The target is a DUF6984 domain-containing protein from the Rhizobium/Agrobacterium group.

Target sequence: MTVIWRELTAAERQIIQRLVRHASHGNIPATWDSEHYRAAEIDAFGSIRLRPRDKADLAAGAAARPVASAYFDDKEKPDPYGPLVDIILFEAAGVLCELQICRSDGGAILREIEADGIFLITCYEQHG

Starting binder: NIEAYLKYYFAKKYGLDIEVEQLEDGEFKIKTPNGIKIVVPPTKDPEIIEYIIKRLELKLKKLQ

This is the structural model for those sequences.
Amino acid sequence: MTVIWRELTAAERQIIQRLVRHASHGNIPATWDSEHYRAAEIDAFGSIRLRPRDKADLAAGAAARPVASAYFDDKEKPDPYGPLVDIILFEAAGVLCELQICRSDGGAILREIEADGIFLITCYEQHG
Amino acid sequence: NIEAYLKYYFAKKYGLDIEVEQLEDGEFKIKTPNGIKIVVPPTKDPEIIEYIIKRLELKLKKLQ
């Protein structure tokens, strides 16, 4: 299996930046700076695995936990009962590890996800 | 505006005075009964308010 590590797209960077800004309450840790990550595509929905450019920050074996999530409505006209795109950003041991993207019904995403269109950003509290 | 509606809604339905934090970009953050914080866009459009409320209620069910 060949994993291709690429630079984040502008859209991916903007989505991650917005999520981490809210999850950090405006004080973004250096380990959540999207400029320090590369991406590997996981699936056809646009999910990506994240890896820091400096391999010394990898946390082998740590359990992934959500940092933040949001919705995106991929339909041109809002439908309060239709499926939404779920966007979830994960971290493990303080290092970002995955941006998961899927539509709640498992269907194909109908339009490009826009960082300004994500809503109901949910910030998960860090216990400890 | 949706902030006033949410405060009224939670006070009436749950008897709770929810915490609301105004954000610099015009959005605001509410703290749910479970301690999770959710960012809500500002709007005065009744259709968008109804849409956001429906989606917020569904999200709160999932977080239970």
């Amino acid at each position: 299996m060949t994993v291709i590590w690429r630079e984040l797209t502008a859209a991916e960077r903007q989505i991650i930046q917005r999520l981490v800004r809210h999850a950090s309450h405006g004080n973004i840790p250096a380990t959540w700076d999207s400029e320090h990550y590369r991406a590997a595509e996981i699936d056809a929905f646009g999910s990506i695995r994240l890896r820091p450019r400096d391999k010394a920050d990898l946390a082998a074996g740590a359990a992934a936990r959500p940092v933040a999530s949001a919705y995106f409505d991929d339909k041109e006209k809002p439908d309060p009962y239709g499926p939404l795109v779920d966007i979830i950003l994960f971290e493990a041991a303080g290092v970002l590890c995955e941006l998961q993207i899927c539509r709640s019904d498992g269907g194909a995403i109908l339009r490009e996800i826009e960082a300004d269109g994500i809503f109901l950003i949910t910030c998960y509290e860090q216990h400890g | 505006n949706i902030e006033a509606y949410l405060k009224y809604y939670f006070a009436k339905k749950y008897g709770l005075d929810i915490e609301v934090e105004q954000l610099e970009d015009g959005e605001f953050k509410i703290k749910t009964p479970n301690g999770i914080k959710i960012v809500v866009p500002p709007t005065k459009d009744p259709e968008i308010i109804e849409y956001i409320i429906k989606r917020l209620e569904l999200k709160l069910k999932k977080l239970q």

All the structures and binding effects that follow are predicted by computer, not measured at the bench.

We begin with L23Q, in the binder's first strand, where the leucine only grazes the target's H22. This change is expected to reduce affinity. The glutamine finds no lasting partner, although the binder's E27 gains a hydrogen bond to H22. These contacts don't explain the loss, and we keep the starting design as the parent.

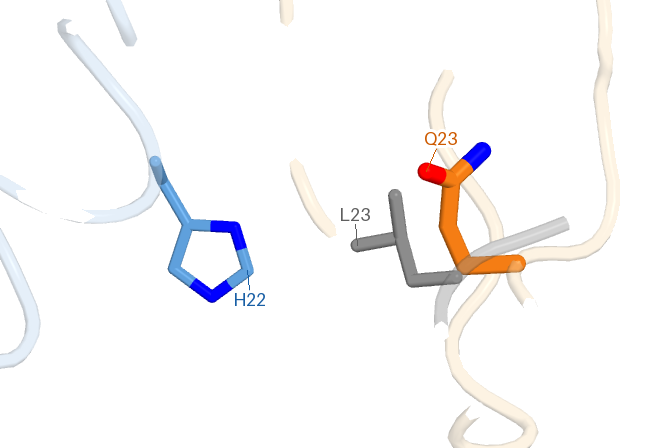
L23Q beside the target's H22, with the old side chain in gray, the new one in orange and target residues in blue. Here and below, any dashes link polar atoms that lie close in one sampled model; some don't hold up in repeat predictions, and the text doesn't count them.

The next variant combines E24L, I38L and R55K. The binder's E24 sits in a loop with no steady target contact, while I38, in strand 3, rests on the target's L120. R55, in helix 2, lies against the target's P80, L84 and F119 and hydrogen-bonds to the backbone of D79, P80 and G82, close to the like-charged K75. Together, the changes are expected to reduce affinity sharply. No reliable binding arrangement emerges, and we can't single out a cause.

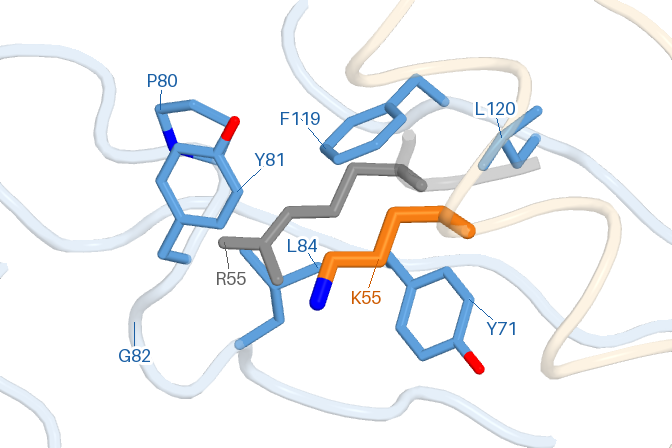
R55K near the target's P80, G82, L84 and F119.

Now take R55N alone, replacing that well-connected arginine with a short, neutral side chain. Predicted affinity is about unchanged. The asparagine touches only the target's L84, and the binder's Y51 loses contact with P78. The arginine's hydrogen bonds seem dispensable, perhaps because their benefit is offset by repulsion from K75. The parent stays.

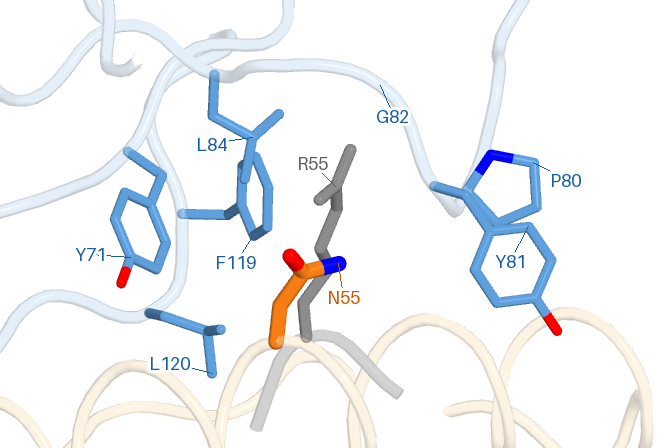
R55N with the target's P80, G82, L84 and F119.

L23Y and I52S come together. L23 brushes the target's H22, and I52, in helix 2, leans on the target's F119. We expect a large reduction in affinity, and the complex can't be modelled with confidence. A small polar serine may cover F119 poorly, but the tyrosine could also be responsible.

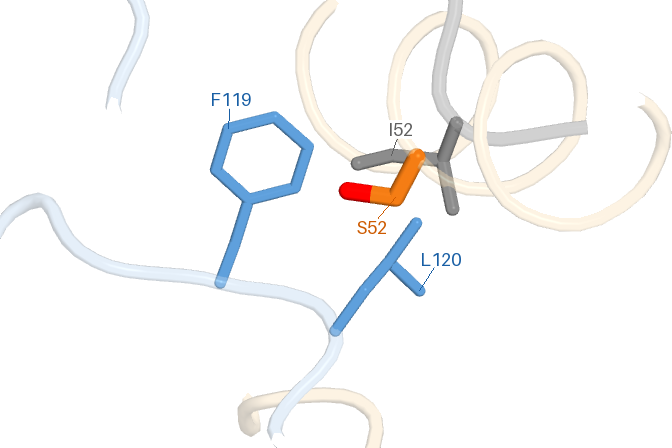
I52S next to the target's F119 and L120.

L56I swaps one isomer for another in helix 2, where the leucine meets the target's L120. It is expected to reduce affinity, and it gives no dependable bound structure. Isoleucine branches right next to the backbone, which may suit this helical position less well.

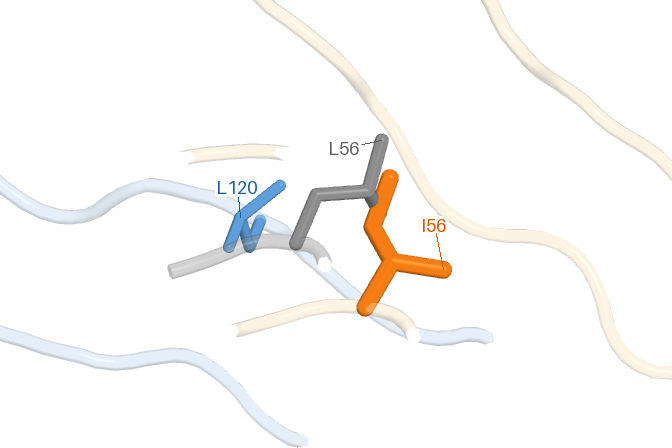
L56I facing the target's L120.

Then we have L23V, K29R and R55F. L23 skims the target's H22, while K29, in strand 2, hydrogen-bonds to H25 and the backbone of H22. R55 holds the target's loop around P80. Affinity is expected to fall steeply. With three changes and no trustworthy placement of the binder, the cause stays open.

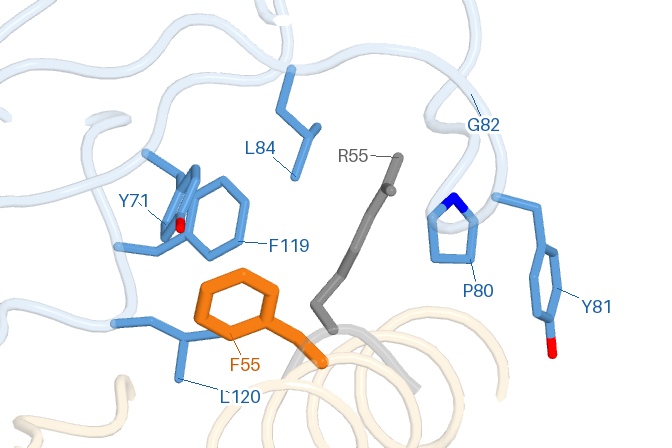
R55F among the target's Y71, P80, L84 and F119.

I18L changes a binder loop residue that has no regular contact with the target. This is expected to enhance affinity, and the variant becomes the parent. The leucine doesn't engage the target either. Elsewhere, the binder's E27 gains a hydrogen bond to the target's H22, and the binder's K54 stops packing against P80. That same bond appeared with L23Q, so the contacts offer no clear explanation.

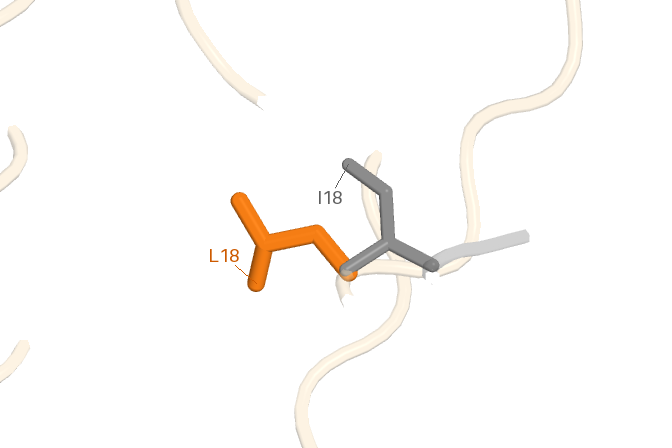
I18L, with no target residue near enough to be drawn.

With L58R we return to helix 2, at a leucine with no stable target partner. Expected affinity stays about level. The arginine hydrogen-bonds to the backbone of the target's P80 and lies along Y81, but these contacts may only repay the cost of immobilizing a flexible, charged side chain. We don't carry it forward.

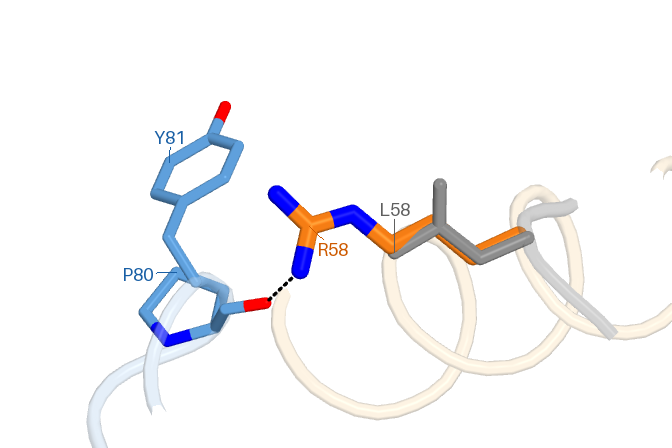
L58R by the target's P80 and Y81.

Now pair L58R with K59R. L58 has no steady contact, whereas its neighbor K59 hydrogen-bonds to the target's S69 and T122 and packs against Y71 and T122. The pair is expected to reduce affinity greatly. R58 still bonds to the P80 backbone, though it no longer rests on Y81. R59 keeps the lysine's contacts and adds a hydrogen bond to Y124. Since L58R alone was neutral, suspicion falls on K59R, despite its extra bond.

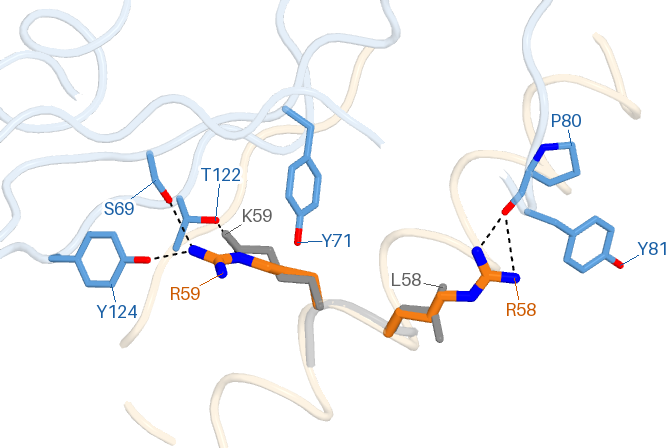
L58R and K59R with the target's S69, Y71, P80, Y81, T122 and Y124.

R55D reverses the charge of the arginine that grips the backbone of the target's P80 loop. A large drop in affinity is expected, and the binder's position becomes uncertain. Asparagine, of similar size, was tolerated here, so the likely problem is a negative charge near the target's D73, D79 and backbone carbonyls.

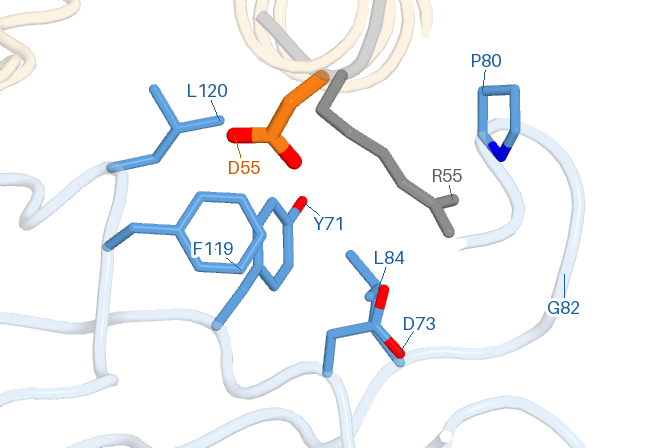
R55D, overlaid on the parent's bound position, near the target's D73, P80, L84 and F119.

Next come P42N, L56F and L58R. Neither P42, in a binder loop, nor L58 holds a contact with the target, while L56 sits against the target's L120. The combination is expected to enhance affinity, and all three changes pass into the new parent. N42 has no steady partner, F56 packs against L120, and R58 reaches the P80 backbone and Y81. The binder's K59 loses its hydrogen bond to T122. The phenyl ring may cover L120 more fully, but no variant isolates its contribution.

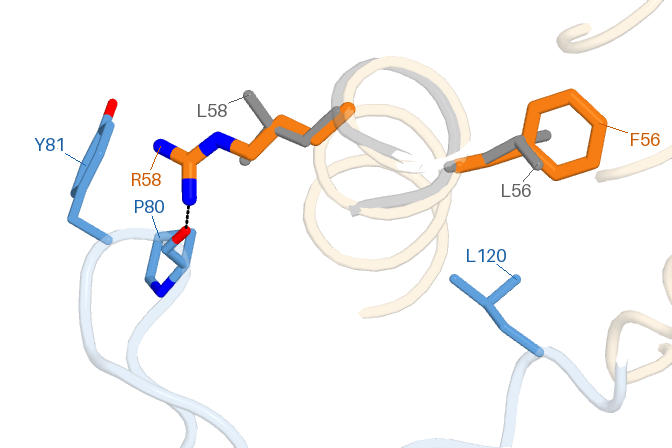
L56F and L58R with the target's L120, P80 and Y81.

Consider Y51F with R55L, both in helix 2. Y51 hydrogen-bonds to the target's D73 and nestles against P78, D79, P80 and F119, while R55 bonds to the backbone of the same loop. This variant is expected to reduce affinity substantially. F51 keeps the packing but lacks the hydroxyl that reached D73. L55 touches P80, L84, F119 and L120 and makes no hydrogen bonds. R55N gave up those bonds harmlessly, so the missing hydroxyl is a plausible cause, though the leucine may contribute.

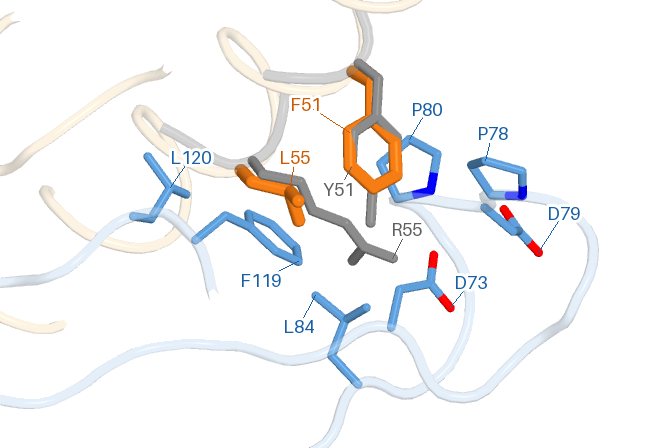
Y51F and R55L with the target's D73, P80, L84 and F119.

Here is K59R by itself. In this parent, the lysine hydrogen-bonds to the target's S69 and lies across Y71 and T122. The expected result is a large reduction in affinity. The arginine keeps the packing but bonds to Y71 and T122 instead of S69. Its broad, flat tip may fit this site less comfortably than lysine's compact amine.

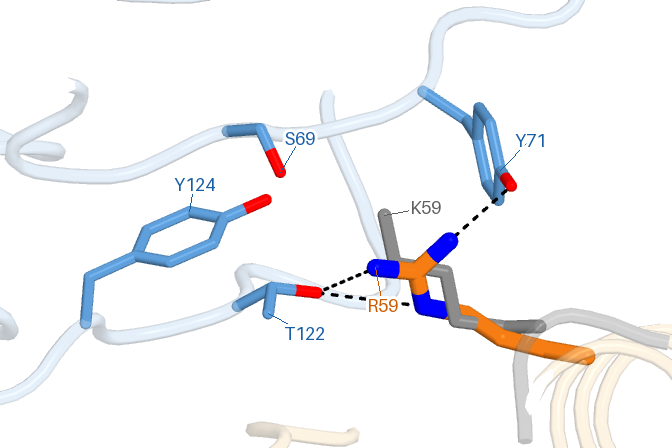
K59R among the target's S69, Y71, T122 and Y124.

R55A and R58G remove two arginines from helix 2. Both hydrogen-bond to the backbone of the target's P80 loop, with R55 also contacting P80, L84 and F119, and R58 contacting Y81. Their removal is expected to enhance affinity, making this variant the parent. A55 only lightly touches Y71, P80, F119 and L120, and G58 has no lasting contact. The binder's K54 now settles against P80 and Y81, while its I52 loses contact with F119. Less crowding and less repulsion from the target's K75 may help, but we can't divide the credit between the two changes.

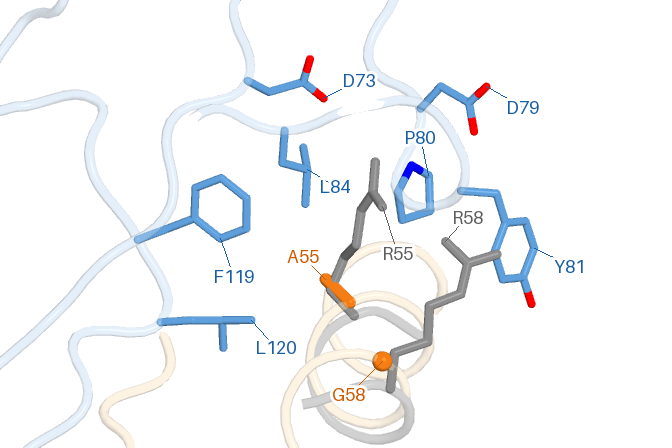
R55A and R58G near the target's P80, Y81, L84 and F119.

K44D is then combined with K59R. K44 lies in a binder loop without a target partner, and K59 still meets the target's S69, Y71 and T122. Affinity is expected to decline. D44 makes no steady contact, while R59 retains the lysine's contacts and adds a hydrogen bond to T122 and a salt bridge to D86. The contacts don't account for the decline, but it agrees with the earlier variants carrying R59.

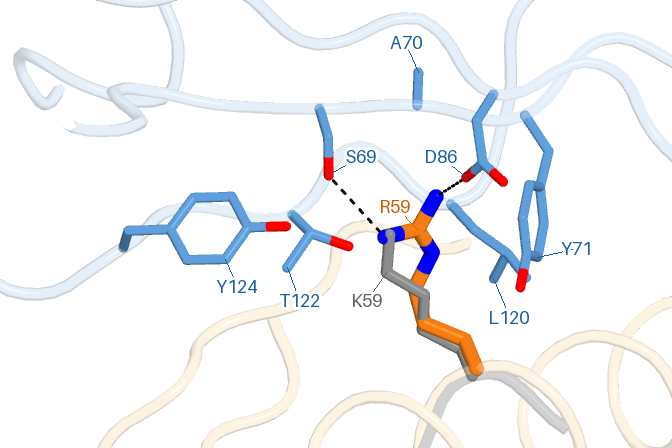
K59R with the target's S69, Y71, D86 and T122.

Now we make K59R alone on this parent, replacing the lysine that bonds to the target's S69 and rests on Y71 and T122. It is expected to reduce affinity markedly. The arginine hydrogen-bonds to S69 and T122, forms the salt bridge to D86 and packs against Y71, but no longer against T122. Every variant with R59 fares worse than its parent, which suggests that the added polar contacts don't make up for a poorer fit.

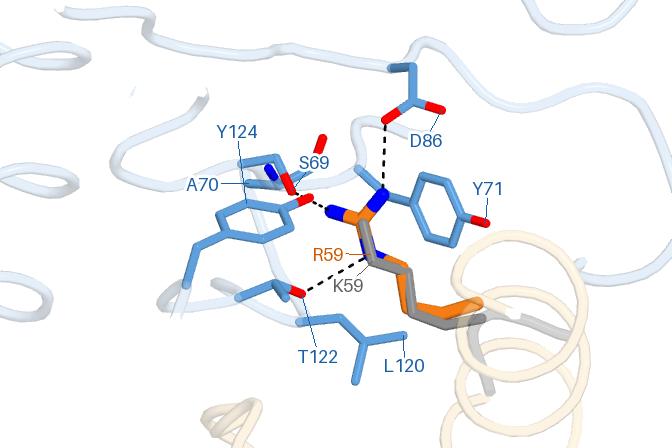
K59R beside the target's S69, Y71, D86 and Y124.

The best design overall is therefore the variant that introduced R55A and R58G. Relative to the start it carries I18L, P42N, R55A, L56F and L58G. It is expected to have much higher affinity, and its interface is modelled with confidence.

Final binder: NIEAYLKYYFAKKYGLDLEVEQLEDGEFKIKTPNGIKIVVPNTKDPEIIEYIIKAFEGKLKKLQ

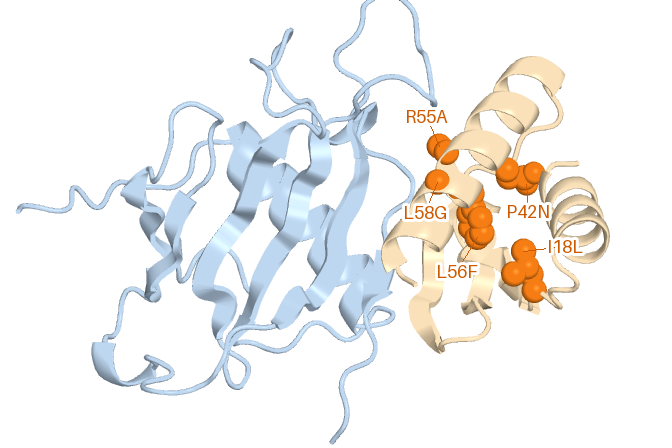
The whole final complex, with the target in pale blue, the binder in pale orange and side chains that differ from the start as orange spheres.

So what does this target want? The predictions favor a binder strand paired with the target's own, with backbone hydrogen bonds from K37 to the target's C123 and from V39 to I121. Hydrophobic side chains line that strand: I36 against the target's Y124, I38 against L120 and T122, and V39 against H22 and I121. Alongside, the binder's E27 forms a salt bridge with the target's R18, and K29 bonds to H25 and the H22 backbone. These contacts feature in the best model, though none was tested in isolation.

On the binder's helix 2, the predictions favor tyrosine at 51, with its ring on the target's P80 loop and F119 and its hydroxyl on D73. They also favor lysine at 54 against P80 and Y81, leucine or phenylalanine at 56 against L120, and lysine at 59 by S69, Y71 and T122. Positions 55 and 58 need no long side chain, and the best design has alanine and glycine there. The predictions argue against glutamine at 23, aspartate at 55, isoleucine at 56 and arginine at 59, and they caution against assuming that more hydrogen bonds mean tighter binding.